Mutating a nanobody against a fish pyrin domain-containing protein

The target was a pyrin domain-containing protein from Teleostei, possibly a single domain of it: MDIASELISTLEELEKKELKRFKFYLSQKNLLEGFPHIPKSQLEEKDRTDIVEKMVETYGKQRALEMTLHILRKMTLNDLAETLEATCRQSKDISVYCV

The starting nanobody, numbered sequentially along the chain like the target, was: EVQLVESGGGLVQPGGSLRLSCVGSGRTEYALYRGWYRQAPGQEPEFLARIFFNGTTKYADSVKGRFTISRDLAKSTVYLQMDYLKPEDTAVYYCNAYFLLGERDAWGQGTQVTVSS

A model of the two together, with the target as the first chain:
């Protein structure tokens, strides 16, 4: 099980309006310092799988996980964020990224 | 487990320079940023500089133009070059590494810098 698969599973829990809000946060300049900016136009019409692929391509696996957790917490989806973080700690393939 | 060790502190005259080093062991590459703080007796810790995983830097206004943060990724080492030192720069200097996963810091033990005529 890898980070991309877990991120896809996590984003699959988002309703349509929540996914729209996730994309909004993801497109904000300097949401997390040091992260490359993803313009809004590059997120248009993307589904959950495509969004994860874009994050991993742009940030790498570790930073895609970090950004996802950050955005979920900004959206007050704390249960989902905790579930993703708990999965991170339990998975041998992913736990290397969860210090 | 991440461990950080500072070195390079000492006694220097006003106007002088020092270069501090912060050697990391463990998974320091997973830090969101690494940085430098200082603390004089009876004062709150003061942020000085940080360098993010992508190489972007930030500086406190009090040291901008005099202090430079840099890194050597192969050695897991972060540096603080301090130029034009003043007596008010006298403090214990600490390096840190911040991890977004777990929202925690790792800290070094500190190195004393004394600027005195």
């Amino acid at each position: 099980m890898d980070i991309a698969s877990e991120l896809i599973s996590t984003l699959e829990e988002l309703e349509k309006k929540e996914l729209k809000r996730f994309k909004f946060y993801l497109s904000q300049k300097n949401l997390l310092e040091g992260f490359p900016h993803i313009p809004k136009s590059q997120l248009e019409e993307k589904d959950r799988t495509d969004i994860v692929e874009k994050m991993v391509e742009t940030y790498g696996k570790q930073r895609a996980l970090e950004m996802t957790l950050h955005i979920l917490r900004k959206m007050t989806l704390n249960d989902l964020a905790e579930t993703l973080e708990a999965t991170c700690r339990q998975s041998k393939d992913i736990s290397v990224y969860c210090v | 487990e991440v461990q950080l060790v500072e070195s390079g502190g000492g006694l220097v005259q006003p106007g002088g320079s020092l270069r501090l080093s912060c050697v990391g062991s463990g998974r320091t590459e997973y830090a969101l940023y690494r940085g430098w703080y200082r603390q004089a007796p009876g004062q709150e810790p003061e942020f000085l500089a940080r360098i993010f995983f992508n190489g972007t830097t930030k500086y406190a206004d009090s040291v901008k133009g005099r202090f430079t943060i840099s890194r050597d990724l192969a050695k897991s080492t972060v540096y603080l070059q301090m130029d034009y030192l003043k007596p008010e720069d006298t403090a214990v200097y600490y390096c840190n590494a911040y991890f977004l996963l777990g929202e925690r810091d790792a800290w070094g033990q500190g190195t004393q810098v004394t600027v005195s005529s």

All complexes were modeled, and the binding outcomes drawn from them are predictions rather than measurements.

Trial 1. L100Q, in CDR3, was predicted to weaken binding greatly relative to the starting design, which served as the first reference. Binder Leu100 had rested against target Leu32 and Glu66. With glutamine there, the nanobody could not be placed reliably on the target, so there were no new contacts to interpret. A polar amide was presumably a poor substitute for a nonpolar side chain on this surface. The leucine stayed.

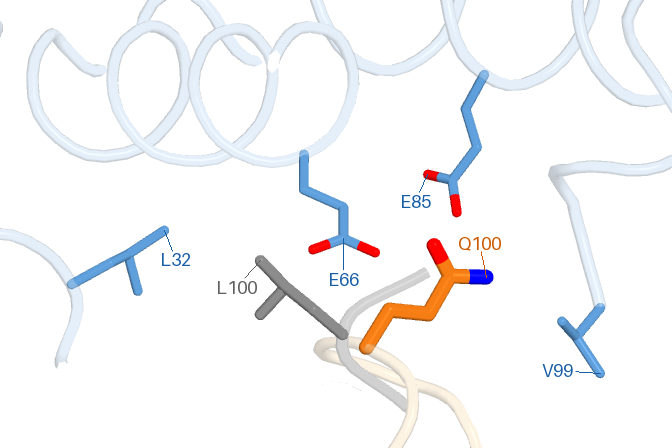
L100Q, overlaid on the earlier design's pose, with the old side chain in gray, the new one in orange and target Leu32, Glu66, Glu85 and Val99 in blue. Throughout, dashed lines are the polar contacts of just the one model drawn; the text counts only contacts that most of the models share.

Trial 2. L32Y in CDR1 and T56S in CDR2 were together predicted to strengthen binding. The binder's Leu32 had only grazed target Glu33, Phe35, Arg63 and Glu66. Tyrosine settled against Glu33 and Phe35 and hydrogen-bonded to the Glu33 backbone, a good use of a broad ring with a polar tip. Ser56, like the threonine before it, hardly reached Glu33. Elsewhere, binder Leu100 picked up target Phe35 and binder Leu101 picked up Leu69, while binder Glu29 lost a backbone hydrogen bond to Arg63. The contacts pointed toward the tyrosine, but the mutations were not separated. Both entered the new reference.

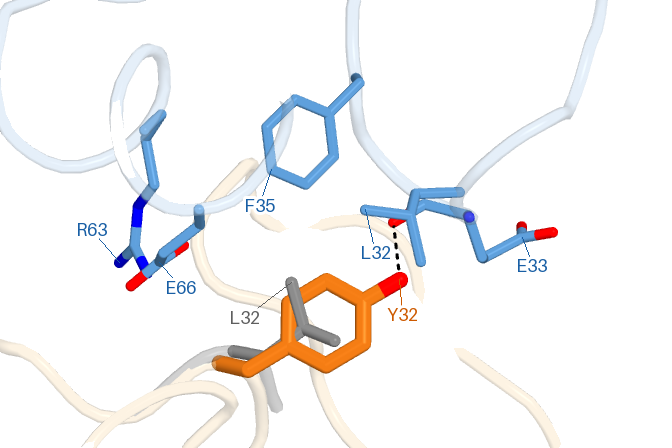
L32Y in the binder, beside target Leu32, Glu33, Phe35, Arg63 and Glu66.

Trial 3. For N54L, in CDR2, the prediction was much weaker binding. Binder Asn54 had lain against target Gly34 and hydrogen-bonded to its backbone, and the leucine variant gave no trustworthy complex. A glycine in a loop offers little besides main chain, which probably suited a compact amide better than a branched hydrocarbon. Asn54 was retained.

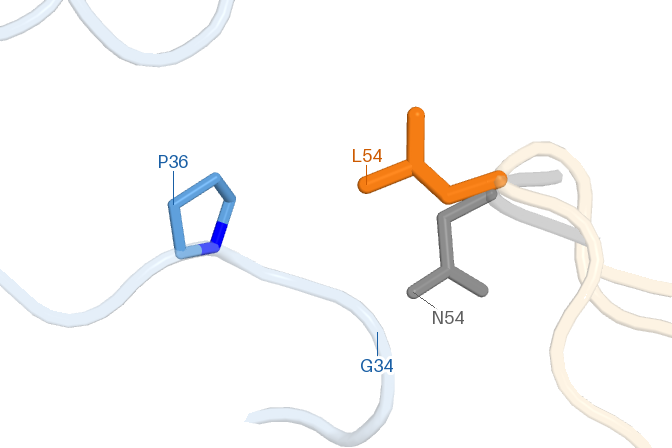
N54L, overlaid on the earlier design's pose, near target Gly34 and Pro36.

Trial 4. L101I, in CDR3, strengthened predicted binding. Binder Leu101 had been nestled among target Leu65, Glu66, Leu69 and Cys98. Isoleucine kept all of these and also reached Glu85 and Tyr97. Since the two side chains are isomers, the gain probably came from shape, with the branch nearer the backbone fitting this largely nonpolar site more closely. Binder Leu100 also made contact with target Leu32, and binder Arg104 came near target Arg89, a potentially repulsive pairing. This variant became the reference.

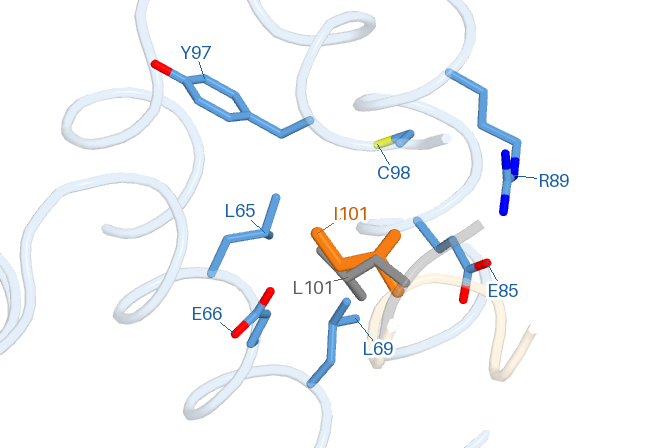
L101I among target Leu65, Glu66, Leu69, Glu85, Arg89, Tyr97 and Cys98.

Trial 5. The CDR3 charge reversal E103R was predicted to strengthen binding. Binder Glu103 had made no lasting contact with the target, whereas arginine lay against target Arg73, bringing like charges together. Binder Gly102 also lost a backbone hydrogen bond to target Glu85. Arginines can stack through their flat guanidinium groups, which may have offset the repulsion, but the contacts did not fully explain the result. Arg103 was carried forward in the reference.

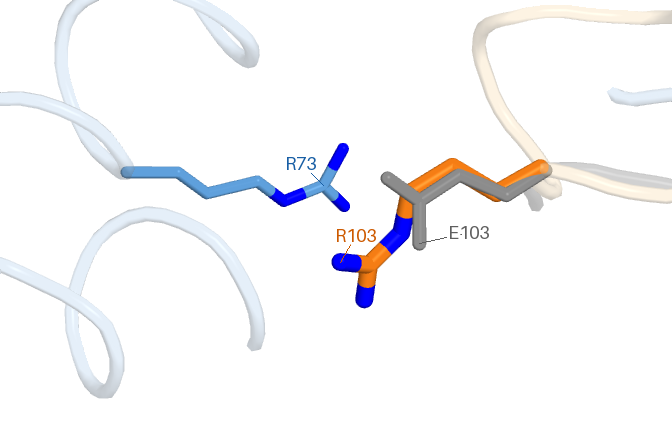
E103R next to target Arg73.

Trial 6. F53H, in CDR2, was predicted to weaken binding. Binder Phe53 had covered target Gly34, Phe35 and Arg63. Histidine stayed against Arg63 and hydrogen-bonded to the Gly34 backbone, but no longer packed against Gly34 or Phe35. The bond from binder Gly102 to Glu85 also returned. These polar gains apparently did not repay the loss of a larger, more hydrophobic ring, and the mutation was dropped.

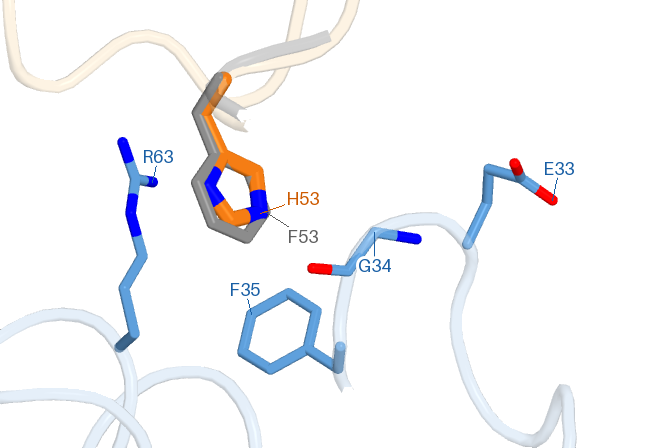
F53H with target Glu33, Gly34, Phe35 and Arg63.

Trial 7. At the same position, F53T weakened predicted binding severely. Of the phenylalanine's partners on the target, threonine kept only Arg63, and a new hydrogen bond from binder Ser56 to target Glu33 did not rescue the variant. The loss was greater than with histidine, suggesting that a broad, flat side chain was needed to span the gap between the Gly34 loop and the Arg63 helix. Phe53 remained.

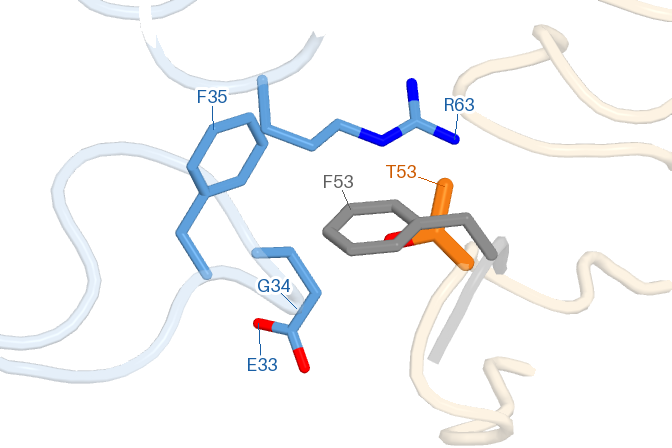
F53T with target Glu33, Gly34, Phe35 and Arg63.

Trial 8. With Y32T, in CDR1, binding was predicted to weaken sharply. Threonine hydrogen-bonded to target Glu66 but gave up the tyrosine's packing against Glu33 and Phe35 and its bond to the Glu33 backbone. Binder Leu100 lost Phe35 and Ile101 lost Glu85, although binder Glu29 recovered its backbone bond to Arg63. The ring thus seemed to matter both for its own contacts and for seating CDR3, and a hydroxyl on a short side chain could not replace it. The reference kept Tyr32.

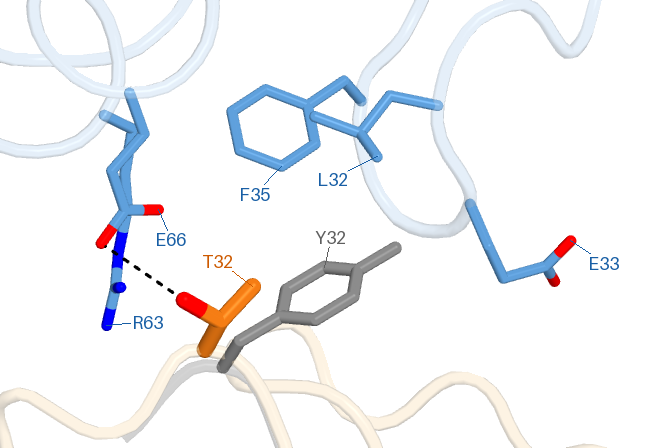
Y32T in the binder, beside target Leu32, Glu33, Phe35, Arg63 and Glu66.

Trial 9. Combining F53L in CDR2 with I101V in CDR3 was predicted to weaken binding substantially. Binder Leu53 touched the same target residues as phenylalanine had, though with a smaller, nonaromatic surface. Val101 held on to target Leu65, Leu69, Glu85 and Cys98 but lost Glu66 and Tyr97. The backbones of binder residues 100 and 101 formed hydrogen bonds to Arg73, and Ser56 bonded to Glu33, while binder Tyr30 and Ala31 lost their backbone bonds to Gln62 and Arg63. Shrinking both hydrophobic side chains may have shifted the nanobody, but the cost could not be assigned to either. Neither was kept.

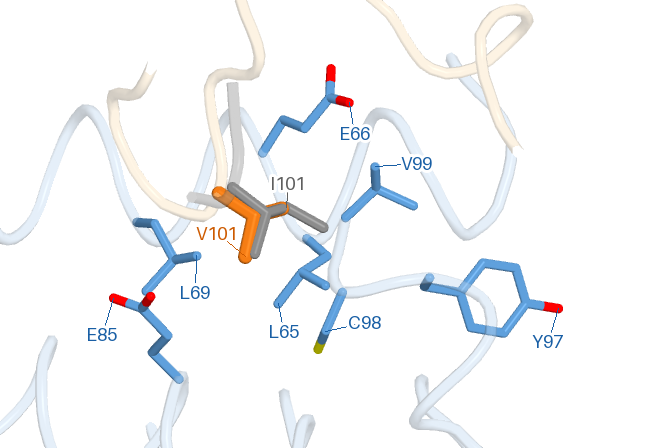
I101V among target Leu65, Glu66, Leu69, Glu85, Tyr97, Cys98 and Val99.

Trial 10. F99S, in CDR3, left predicted binding essentially unchanged. Binder Phe99 had leaned on Val99, the last residue of the target chain, and serine hydrogen-bonded to that residue's backbone instead. CDR1 adjusted as well: binder Arg27 traded target Val99 for Tyr97 and the Ile94 backbone, Glu29 bonded to Arg63, and Tyr30 lost Val99 and its bond to Gln62. The chain end seemed able to accept either kind of partner. The reference stood.

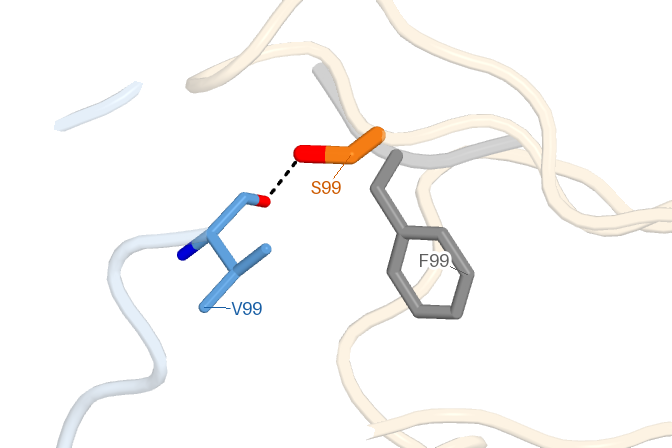
F99S in the binder, next to target Val99.

Trial 11. Weaker binding was predicted for S56L in CDR2 together with R103Y in CDR3. Binder Leu56 pressed against target Glu33, which serine had only brushed, and Tyr103 lay against Arg73 without the like-charge pairing. Binder Gly102 regained its bond to Glu85, but Tyr30 lost its bond to Gln62 and Ile101 lost Tyr97. Leucine may have been a poor neighbor for a carboxylate, or tyrosine a poorer fit than arginine; the trial could not distinguish these. Both mutations were discarded.

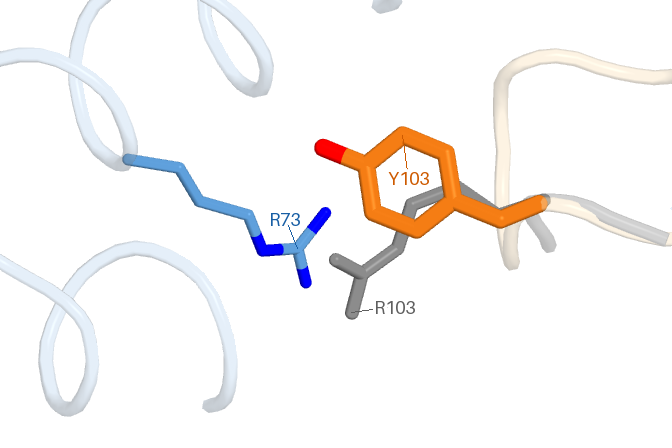
R103Y next to target Arg73.

Trial 12. The pair A31Y in CDR1 and R103D in CDR3 was predicted to weaken binding. Binder Tyr31 kept alanine's backbone hydrogen bond to target Arg63, and its ring added no contact. Asp103, like the original glutamate, found no stable partner despite being opposite in charge to target Arg73, while binder Gly102 again bonded to Glu85. Losing the packing against Arg73 was a plausible cause, in line with trial 5, though a cost from Tyr31 could not be excluded. The reference did not change.

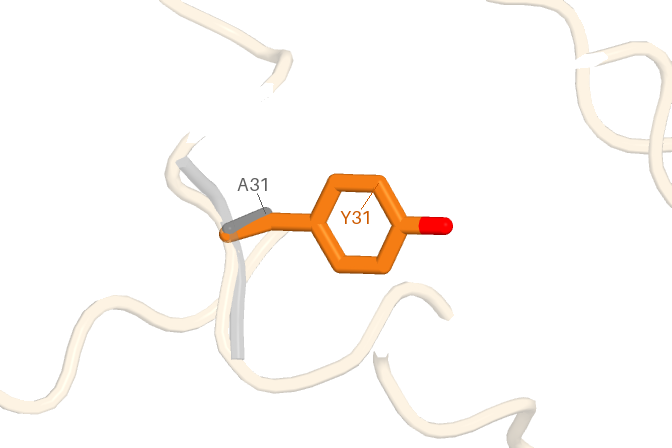
A31Y, with no target residue near enough to be drawn.

Trial 13. Y30L, in CDR1, made no appreciable difference to predicted binding. Binder Tyr30 had packed against target Gln62, Val96, Tyr97 and Val99, with a backbone hydrogen bond to Gln62. Leucine preserved everything except the Val96 contact. Binder Glu29 and Gly102 gained backbone bonds to Arg63 and Glu85, while Arg27 lost Val99 and Ile101 lost Leu69 and Glu85. An aromatic ring appeared dispensable here, but with nothing gained, Tyr30 stayed.

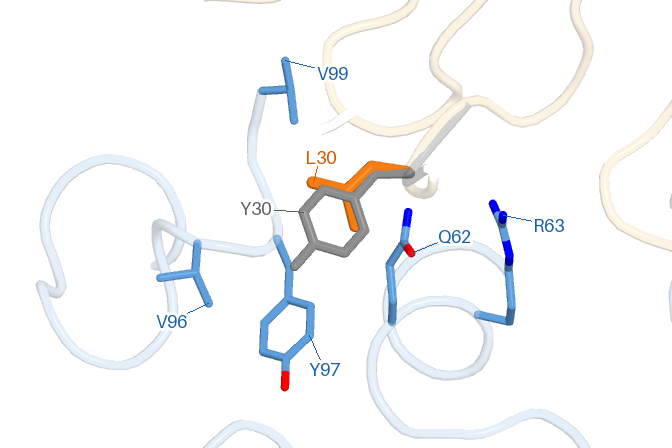
Y30L with target Gln62, Arg63, Val96, Tyr97 and Val99.

Trial 14. Predicted binding also held level with Y30Q. Glutamine packed against target Gln62 and Tyr97, hydrogen-bonded to the Val96 backbone, and used its own backbone to bond with both Gln62 and Arg63. Neither it nor binder Phe99 packed against target Val99 any longer, Ile101 lost Leu69 and Glu85, and Gly102 bonded to Glu85. Polar contacts seemingly made up for lost packing, so the position did not even need to be hydrophobic. The mutation was not adopted.

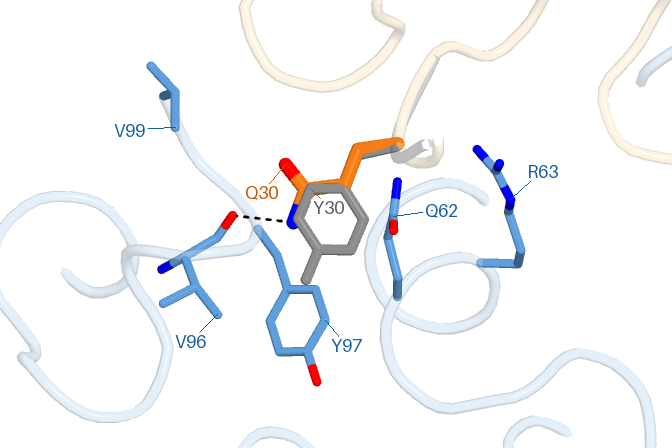
Y30Q with target Gln62, Arg63, Val96, Tyr97 and Val99.

Trial 15. Y30F was predicted neither to strengthen nor to weaken binding noticeably. Phenylalanine reproduced the tyrosine's packing against target Gln62, Val96, Tyr97 and Val99, kept the backbone bond to Gln62 and added another to Arg63. The hydroxyl evidently contributed little. The main-chain bond to Gln62, shared by all these substitutions, may have mattered more than the side chain. Tyrosine remained in the reference.

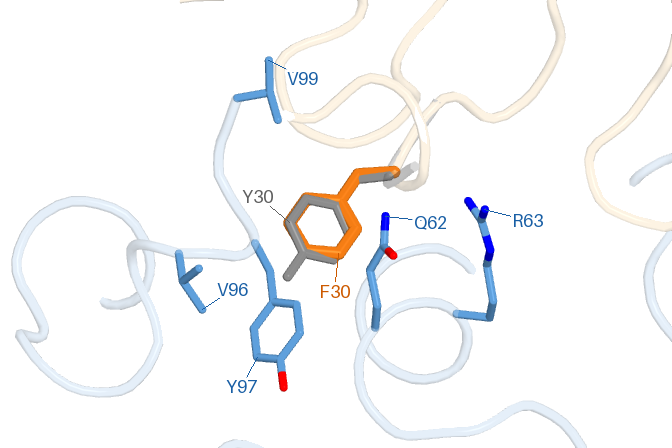
Y30F with target Gln62, Arg63, Val96, Tyr97 and Val99.

Trial 16. L100N, in CDR3, weakened predicted binding. In the reference, binder Leu100 sat against target Phe35 and Glu66. Asparagine stayed against Glu66 and hydrogen-bonded to it, but lost Phe35. Neighboring Ile101 lost Glu85 and Tyr97, while binder Gly102 formed a main-chain bond with target Val99. As with glutamine in trial 1, an amide seemed unable to replace nonpolar packing, even when it found a bonding partner. Leu100 was kept.

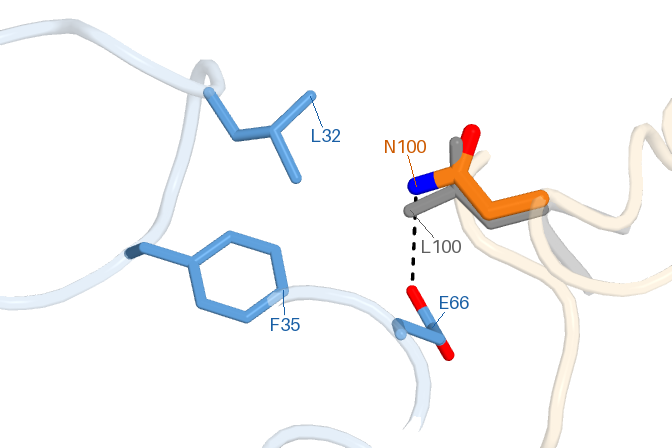
L100N with target Leu32, Phe35 and Glu66.

Trial 17. For F52L, in CDR2, predicted binding was about the same as for the reference. Leucine lay against target Glu33 as phenylalanine had. Binder Arg50 gained a salt bridge to Glu33, Gly102 bonded to Glu85, and Tyr30 added a backbone bond to Arg63 while losing Val99. None of this gave a net benefit, and the ring appeared far less important than its neighbor at position 53. Phe52 stayed.

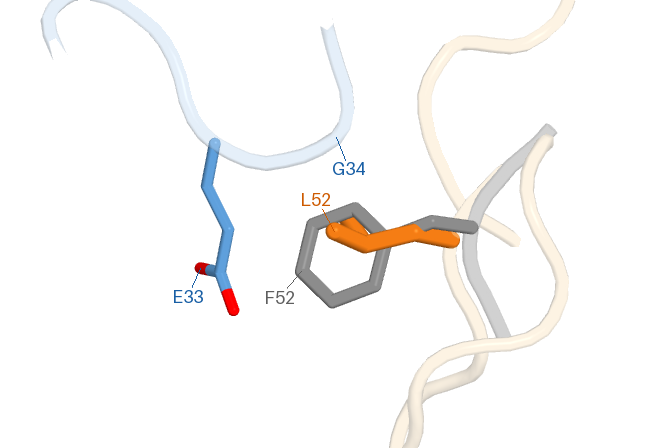
F52L beside target Glu33 and Gly34.

The best design overall was the reference established in trial 5, carrying L32Y, T56S, L101I and E103R. It had a confidently modeled interface and was predicted to bind much more strongly than the starting nanobody. Its sequence was: EVQLVESGGGLVQPGGSLRLSCVGSGRTEYAYYRGWYRQAPGQEPEFLARIFFNGSTKYADSVKGRFTISRDLAKSTVYLQMDYLKPEDTAVYYCNAYFLIGRRDAWGQGTQVTVSS

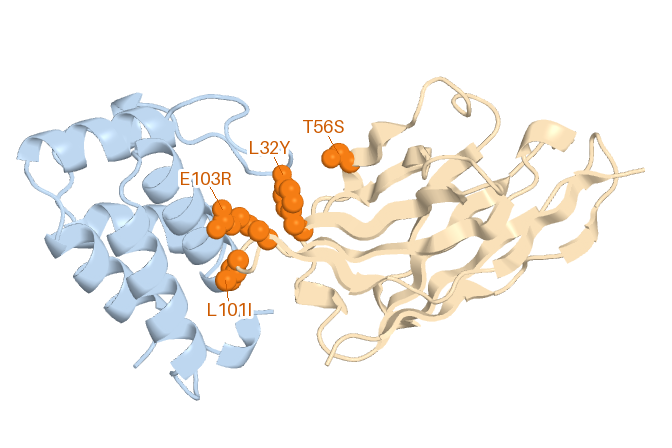
The final complex, with the target in pale blue, the binder in pale orange and the side chains that differ from the start as orange spheres.

On this target, the predictions favored well-shaped packing in two adjoining regions. Around the target's Glu33–Phe35 loop, they favored aromatic rings at binder positions 32 and 53, tyrosine and phenylalanine respectively, with asparagine at 54 against Gly34 and leucine at 100 against Phe35 and Glu66. In the site formed by target Leu65, Glu66, Leu69, Glu85, Tyr97 and Cys98, they preferred isoleucine to leucine at binder position 101. Nearby, arginine at 103 did better than glutamate, despite facing target Arg73. Binder positions 30, 52 and 99 tolerated the substitutions tried.

The predictions argued against small or polar replacements at binder positions 32, 53 and 100, and against leucine at 54. They also disfavored shrinking 53 and 101 together. Above all, they did not reward trading a well-seated ring or hydrophobic side chain near target Phe35 for a new hydrogen bond.